# An antibody Fv against a Rieske-domain protein

Our target was a Rieske domain-containing protein from Pseudomonadota, possibly one domain of a longer chain. The site combined its N-terminal stretch, a short helix, and several strands and loops. Nothing here was measured: every structure and every outcome was computed.

The target sequence: MSDYQAAAPLDQITPGQVHAVAFAGHMIGLTLLADGSPRAFQSLCPHDKANLAGGRIEGCTLHCPRHFARFDLDDGAVSAGWRIDDLKIYPARISAGQVEVDAAAVRANPPEGRKTVWIMG

The starting Fv, numbered sequentially along each chain: VH: EVQLVESGGGLVQPGGSLRLSCAASGFTFSTYLMNWVRQAPGKGLEWVSYIYSDGSQKYYADSVKGRFTISRDNAKNSLYLQMNSLRAEDTAVYYCARFATYLDIGGKKVEGDYWGQGTLVTVSS VL: DIVMTQSPLSLPVTPGEPASISCRSSQSLLAAKILNLLDWYLQKPGQSPQLLIYLAKRRDSGVPDRFSGSGSGTDFTLKISRVEAEDVGVYYCMQTYTGSTFGQGTRLEIK

The two are predicted to dock like this:
């Protein structure tokens, strides 16, 4: 079940730039594509945890600032030749001058990942 | 089906108070920003107030600031408008409304707006 | 509050002729450098308002292509290329930049 909540006012967002915002107890990245559609995603690169707020957006593609992996902002798909997880993408929409993000999606698949407890055996 | 049903309107004297309710059904109320809009008889639409989906922020038209309070109870799927210090110019049909949302991820979904039938508030001496 | 000013307030039109409605805001409605937070509504007689145009120029689903929106910043226009009898009603612009505000309405009538 979705849980859209306001994440940021539109007047605080610059298209093509990654805006890190606190949302649902986590840090997420927000942007607008050139057509004005919002994208919300994990704030840390899936491999090396680089801060994606320093990343570059070109079209619908996010470029990691540290090791230059590219991620599709529609589905999170990582560019060919990289063996890292896809970027976590969260549903987002525009309502009353705000970017809203599905908080249930963020909680279900947090930017930091879930802690894994390994039992030696 | 989305339904919004207002209640609580009536006749009240200037300076009096009234509380409007809006019962929502057919959608996940707790995930939508909700609005009150009014229309004086024979006049245009006037936005009154909105409240965020979680109730965390509230906005008011200048004409009602300090006199009206919007609130919601997401467990009861209900929106409220507490109207105090009522004036003759507050006479109107009051609508509960869910405005449209745009441009979700995937780029496809525009969810249309929905309005209730309205409840009449008459403020007269 | 942002003030929204429509003109004309009354618009009698012969069927088949074009119509144009102006909306001016007291401050810019351009958010994030690319999104004009201005919507157009039609309230037909006896009905609730219905969305026509969102974000200044994007038609809502099911809205005929004879309706078009244009403008940016403070000045916006709704055009109907060929008015039909079903287009009768009151047209409102509405801003969503800070709170919301409707214009005064433009009553479109068939001559």

Each mutant was built on the best design so far, the incumbent, and compared with it.

## The light-chain edge and the heavy-chain loops

We began with light-chain I34W, where isoleucine had rested against target Pro15. The predicted effect on affinity was severely detrimental. No reliable pose emerged, perhaps because the indole was too bulky for that spot.

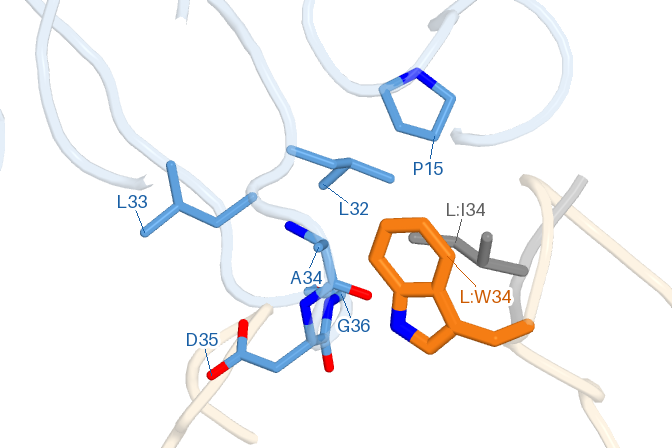
Light-chain I34W, overlaid on the earlier pose near target Pro15 and Gly36, with the old side chain gray, the new one orange and target residues blue. Throughout, dashed lines are the polar contacts of just the one model drawn; the text goes by what most predictions agree on, which may be fewer bonds.

Next came heavy-chain T31S and D54S with light-chain L35N and Y97F. On the target, Thr31 had packed against Asp3 and made a backbone hydrogen bond to Arg93, while Leu35 had covered Leu10 and Gly36. Asp54 had grazed target Gln5, and Tyr97 target Asp11. Under these edits, modelled binding was far worse, with no dependable pose. A polar asparagine facing Leu10 was one suspect, though nothing isolated it.

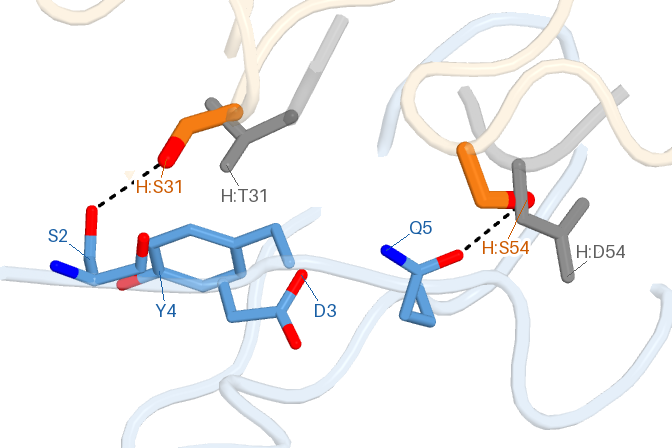
Heavy-chain T31S and D54S beside target Ser2, Asp3, Tyr4 and Gln5.

Then we had heavy-chain Y102E and D104F, in CDR-H3. Tyr102 had packed on target Ile94 and paired with its backbone; Asp104 had skimmed target Ala92 and Arg93. This mutant was predicted to bind more loosely than the incumbent. Glu102 kept the backbone bond, and Phe104 gained target Ser37, Pro38 and a backbone bond to Ala92. But neither Glu102 nor neighboring Leu103 packed on Ile94, and uncovering that hydrophobic side chain may have outweighed the gains.

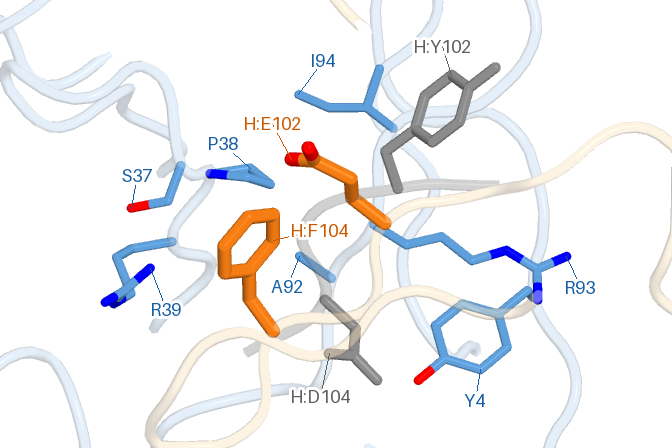
Heavy-chain Y102E and D104F near target Ser37, Pro38, Ala92 and Ile94.

Another mutant combined heavy-chain T28V and L103I with light-chain A32T and L37M. Thr28 had brushed target Met1, and Leu103 had lain against target Ser37 and Ile94. Ala32 had lightly touched target Leu10, Asp11, Ile13, Pro15 and Leu32, while Leu37 had packed on Leu10. The expected effect on affinity was strongly harmful. The complex could not be placed confidently; crowding around Ala32 was one possible cause.

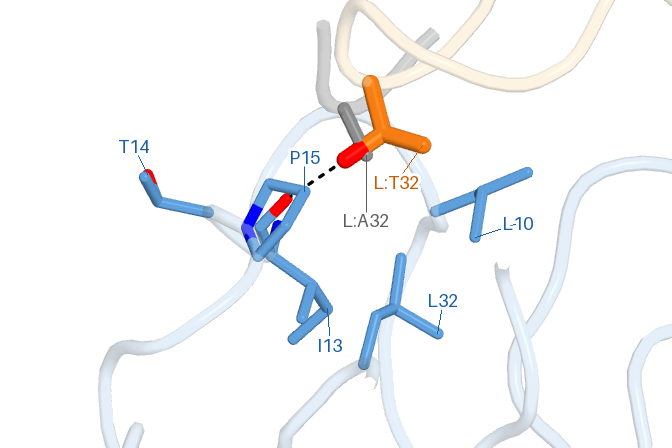
Light-chain A32T among target Leu10, Ile13, Pro15 and Leu32.

We moved to heavy-chain T31W and Y52Q with light-chain A32M and I34E. Thr31, Ala32 and Ile34 had the contacts just described, and Tyr52 had packed on target Ala6 and Gln98, also hydrogen-bonding to the latter. With these edits, computed binding was much worse, and the pose was uncertain. Added bulk, a lost ring or a charge beside Pro15 could each have contributed.

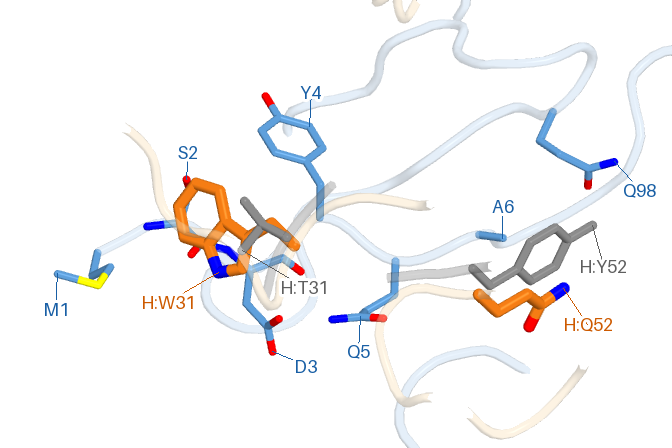
Heavy-chain T31W and Y52Q, overlaid on the earlier pose near target Asp3, Tyr4, Ala6 and Gln98.

Light-chain A32I then came alone, at the alanine bordered by target Leu10, Ile13, Pro15 and Leu32. The binder was predicted to be far looser than the incumbent, without a trustworthy pose. Threonine, methionine and isoleucine had now all appeared here in poor mutants, suggesting that those light touches marked a tight space.

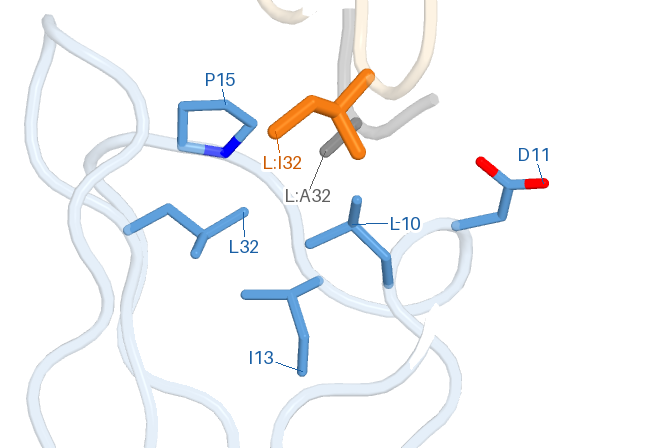
Light-chain A32I among target Leu10, Asp11, Ile13, Pro15 and Leu32.

## The surface around target Leu10 and Ile94

Heavy-chain Y102I and light-chain L35F changed the tyrosine on target Ile94 and the leucine on target Leu10 and Gly36. The modelled effect on affinity was heavily detrimental, and no convincing pose formed. Both replacements were hydrophobic, so shape may have mattered more than greasiness.

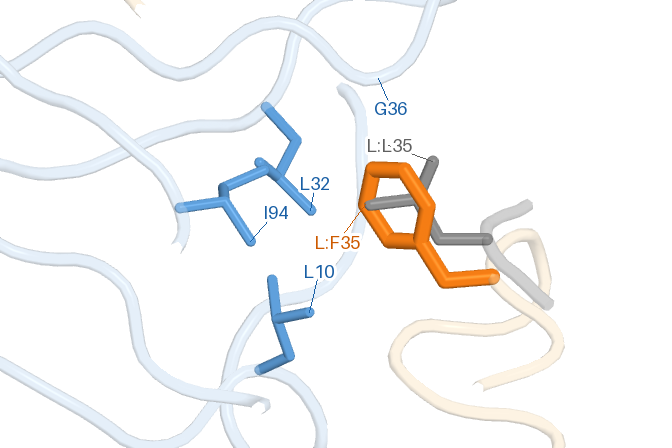
Light-chain L35F near target Leu10, Leu32, Gly36 and Ile94.

The following mutant carried heavy-chain Y50D and D54G with light-chain I34L and L35F. On the target, Tyr50 had packed against Ala96, Asp54 had grazed Gln5, Ile34 had met Pro15, and Leu35 had met Leu10 and Gly36. Under this combination, predicted binding was far worse. With no reliable pose, I could only suspect the carboxylate facing Ala96 or the reshaped light-chain pair.

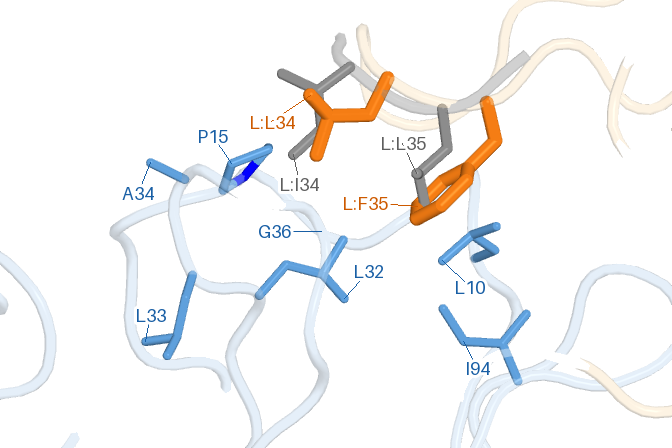
Light-chain I34L and L35F near target Leu10, Pro15 and Gly36.

Next were heavy-chain L33I and D104G. Leu33 had packed on target Ala96, and Asp104 had only skimmed target Ala92 and Arg93. The prediction was a tighter binder, so both edits entered the incumbent. Ile33 merely brushed target Ser95, Ala96 and Glu100, and Gly104 brushed Ala92, so the contacts did not explain the gain. Glycine might have relaxed the loop, or removed a charge that was doing little.

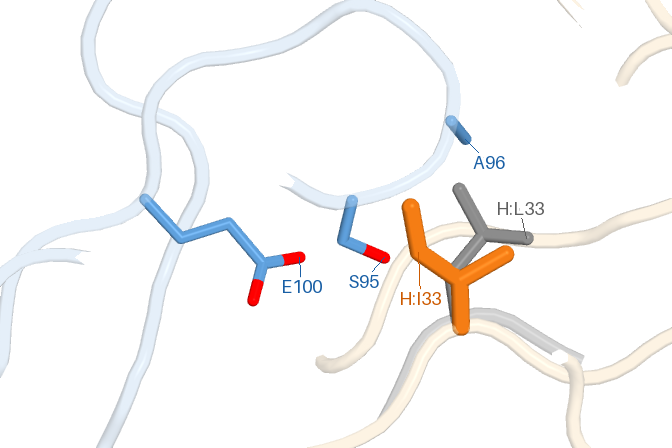
Heavy-chain L33I near target Ser95, Ala96 and Glu100.

Then came heavy-chain I33L, Y102Q and G104I with light-chain L35Y. Ile33 and Gly104 had made those faint contacts, Tyr102 had held target Ile94, and Leu35 had covered target Leu10 and Gly36. The computed effect on affinity was sharply detrimental. Tyr35 kept its packing, reached Ile94 and hydrogen-bonded to the Gly36 backbone. However, Gln102 now bonded to target Ser95 and Ala96, while Ile104 took over the backbone pairing with Ile94. Heavy-chain Thr31 lost its packing on target Asp3 and Tyr4, and Tyr32 lost target Arg93. CDR-H3 had apparently slipped along the strand, perhaps dislodging CDR-H1.

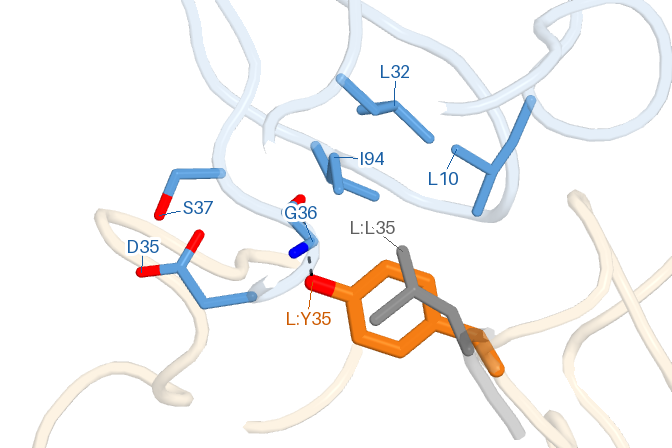
Light-chain L35Y near target Leu10, Gly36 and Ile94.

Heavy-chain Y102I, L103H and I105R arrived with light-chain L35I. Tyr102 and Leu35 sat as before, Leu103 had covered target Gly36, Ser37 and Ile94, and Ile105 had no steady contact in this incumbent. Under these edits, expected binding was worse. Ile35 kept the leucine's contacts, His103 turned to target Arg93, and Arg105 reached target Asp74. Ile102 retained only the backbone bond, so lost packing on Ile94 was again a plausible cost.

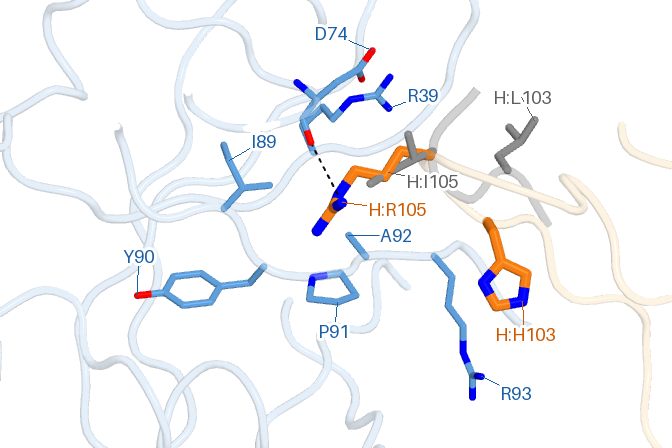
Heavy-chain L103H and I105R near target Asp74, Ala92 and Arg93.

## The rim and the target's N-terminus

Light-chain Y97F removed the hydroxyl from a tyrosine that had just reached target Asp11. The binder was predicted to be on par with the incumbent, which stayed. Phe97 made no lasting contact, suggesting that the original touch had contributed little.

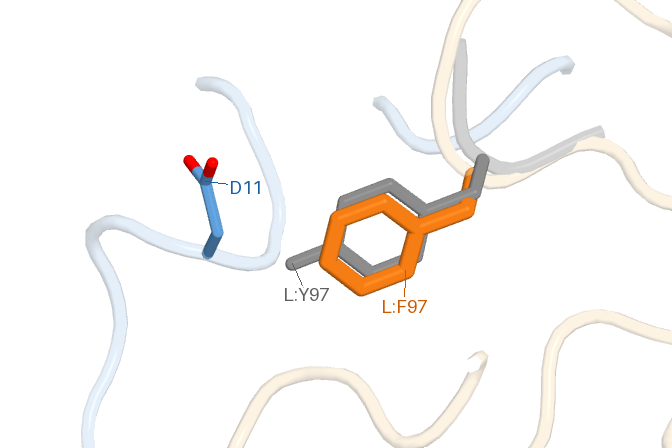
Light-chain Y97F beside target Asp11.

We then had heavy-chain S30R, I33L and Y52F with light-chain T96N. On the target, Ser30 had grazed Gln5, Ile33 had brushed Ser95, Ala96 and Glu100, and Thr96 had skimmed Ala96 and Gly97. Tyr52 had packed on Ala6 and Gln98, with a hydrogen bond to Gln98. The predicted effect on affinity was beneficial, and this became the incumbent. Leu33 and Asn96 both packed on Ala96, Phe52 kept the ring contacts without the hydrogen bond, and Arg30 lightly touched the target's N-terminus. Heavy-chain Ser53 also gained a bond to the target's Tyr4 backbone. Closer enclosure of Ala96 may have helped, but no edit could be credited individually.

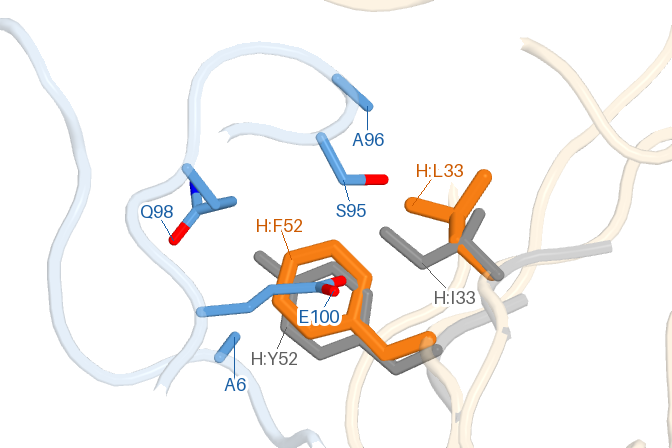
Heavy-chain Y52F and I33L near target Ala6, Ala96 and Gln98.

Heavy-chain T31S came by itself. The threonine had packed on target Asp3 and Tyr4, with its backbone bonded to target Arg93. Under this edit, modelled binding was better, and it was carried forward. Ser31 kept the Tyr4 packing and Arg93 bond, and hydrogen-bonded to target Ser2 and to the backbone of Ser2, Asp3 and Tyr4. Shedding the methyl probably let the hydroxyl settle into that stretch. The earlier mutant containing T31S had therefore probably suffered from its other edits, although its background also differed.

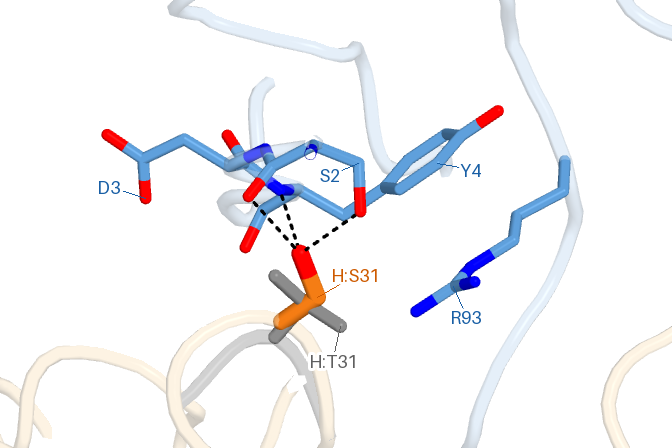
Heavy-chain T31S beside target Ser2, Asp3, Tyr4 and Arg93.

Heavy-chain S31L and G104S replaced that hydrogen-bonding serine and the glycine skimming target Ala92 and Arg93. The binder was predicted to be far looser than the incumbent. Ser104 made the same faint contacts. Leu31 packed on Ser2 and Asp3 and kept the Arg93 bond, but lost the N-terminal hydrogen bonds, the likeliest cost. Heavy-chain Thr28 and Tyr32 also lost their packing, and light-chain Asn96 its backbone bond to target Gly97.

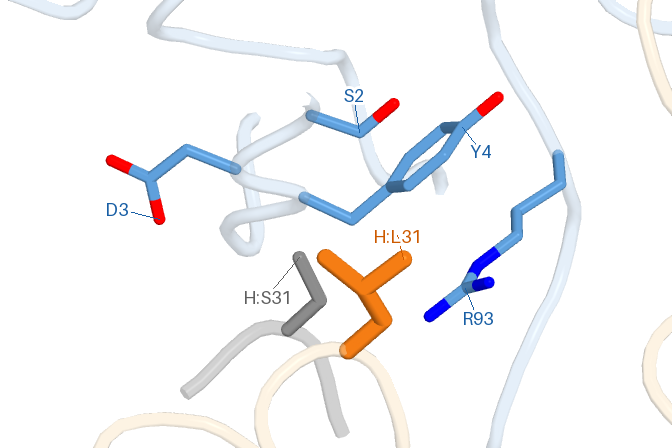
Heavy-chain S31L beside target Ser2, Asp3, Tyr4 and Arg93.

## The whole interface

The best design carried heavy-chain S30R, T31S, Y52F and D104G with light-chain T96N. It had a confidently modelled interface and was predicted to bind far better than the start.

Its sequence: VH: EVQLVESGGGLVQPGGSLRLSCAASGFTFRSYLMNWVRQAPGKGLEWVSYIFSDGSQKYYADSVKGRFTISRDNAKNSLYLQMNSLRAEDTAVYYCARFATYLGIGGKKVEGDYWGQGTLVTVSS VL: DIVMTQSPLSLPVTPGEPASISCRSSQSLLAAKILNLLDWYLQKPGQSPQLLIYLAKRRDSGVPDRFSGSGSGTDFTLKISRVEAEDVGVYYCMQNYTGSTFGQGTRLEIK

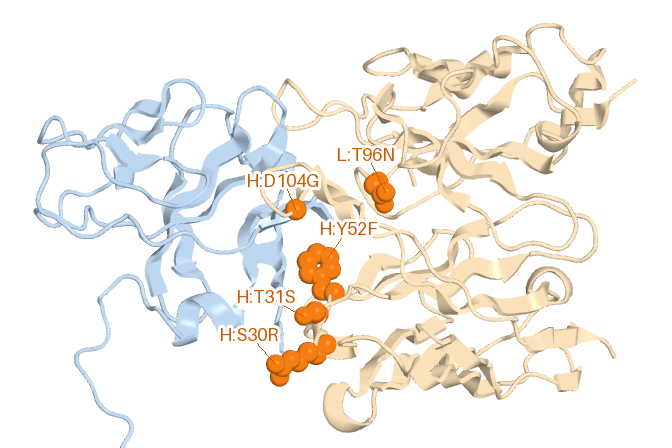
The final complex, with the target pale blue, the binder pale orange and side chains that differ from the start as orange spheres.

So what did this target want? At its N-terminus, the predictions favored a small hydroxyl at heavy-chain position 31, with serine ahead of threonine; leucine and tryptophan appeared only in poor mutants.

Along the target's Arg93 and Ile94, they favored heavy-chain Tyr102 for packing and backbone pairing, with Leu103 and Gly104 alongside and Glu111 forming a salt bridge to Arg93. Target Ala96 was enclosed by heavy-chain Leu33 and Tyr50 and light-chain Asn96. An aromatic ring at heavy-chain 52 covered target Ala6 and Gln98, apparently without needing a hydroxyl. Most of these preferences came from combined edits and remained tentative.

Around target Leu10, Pro15 and Gly36, the predictions favored the original light-chain shapes: a small Ala32 and aliphatic Ile34, Leu35 and Leu37. Above all, they argued against extra bulk at light-chain 32 and 34, and against trading the packing on Ile94 or the N-terminal hydrogen bonds for new contacts elsewhere.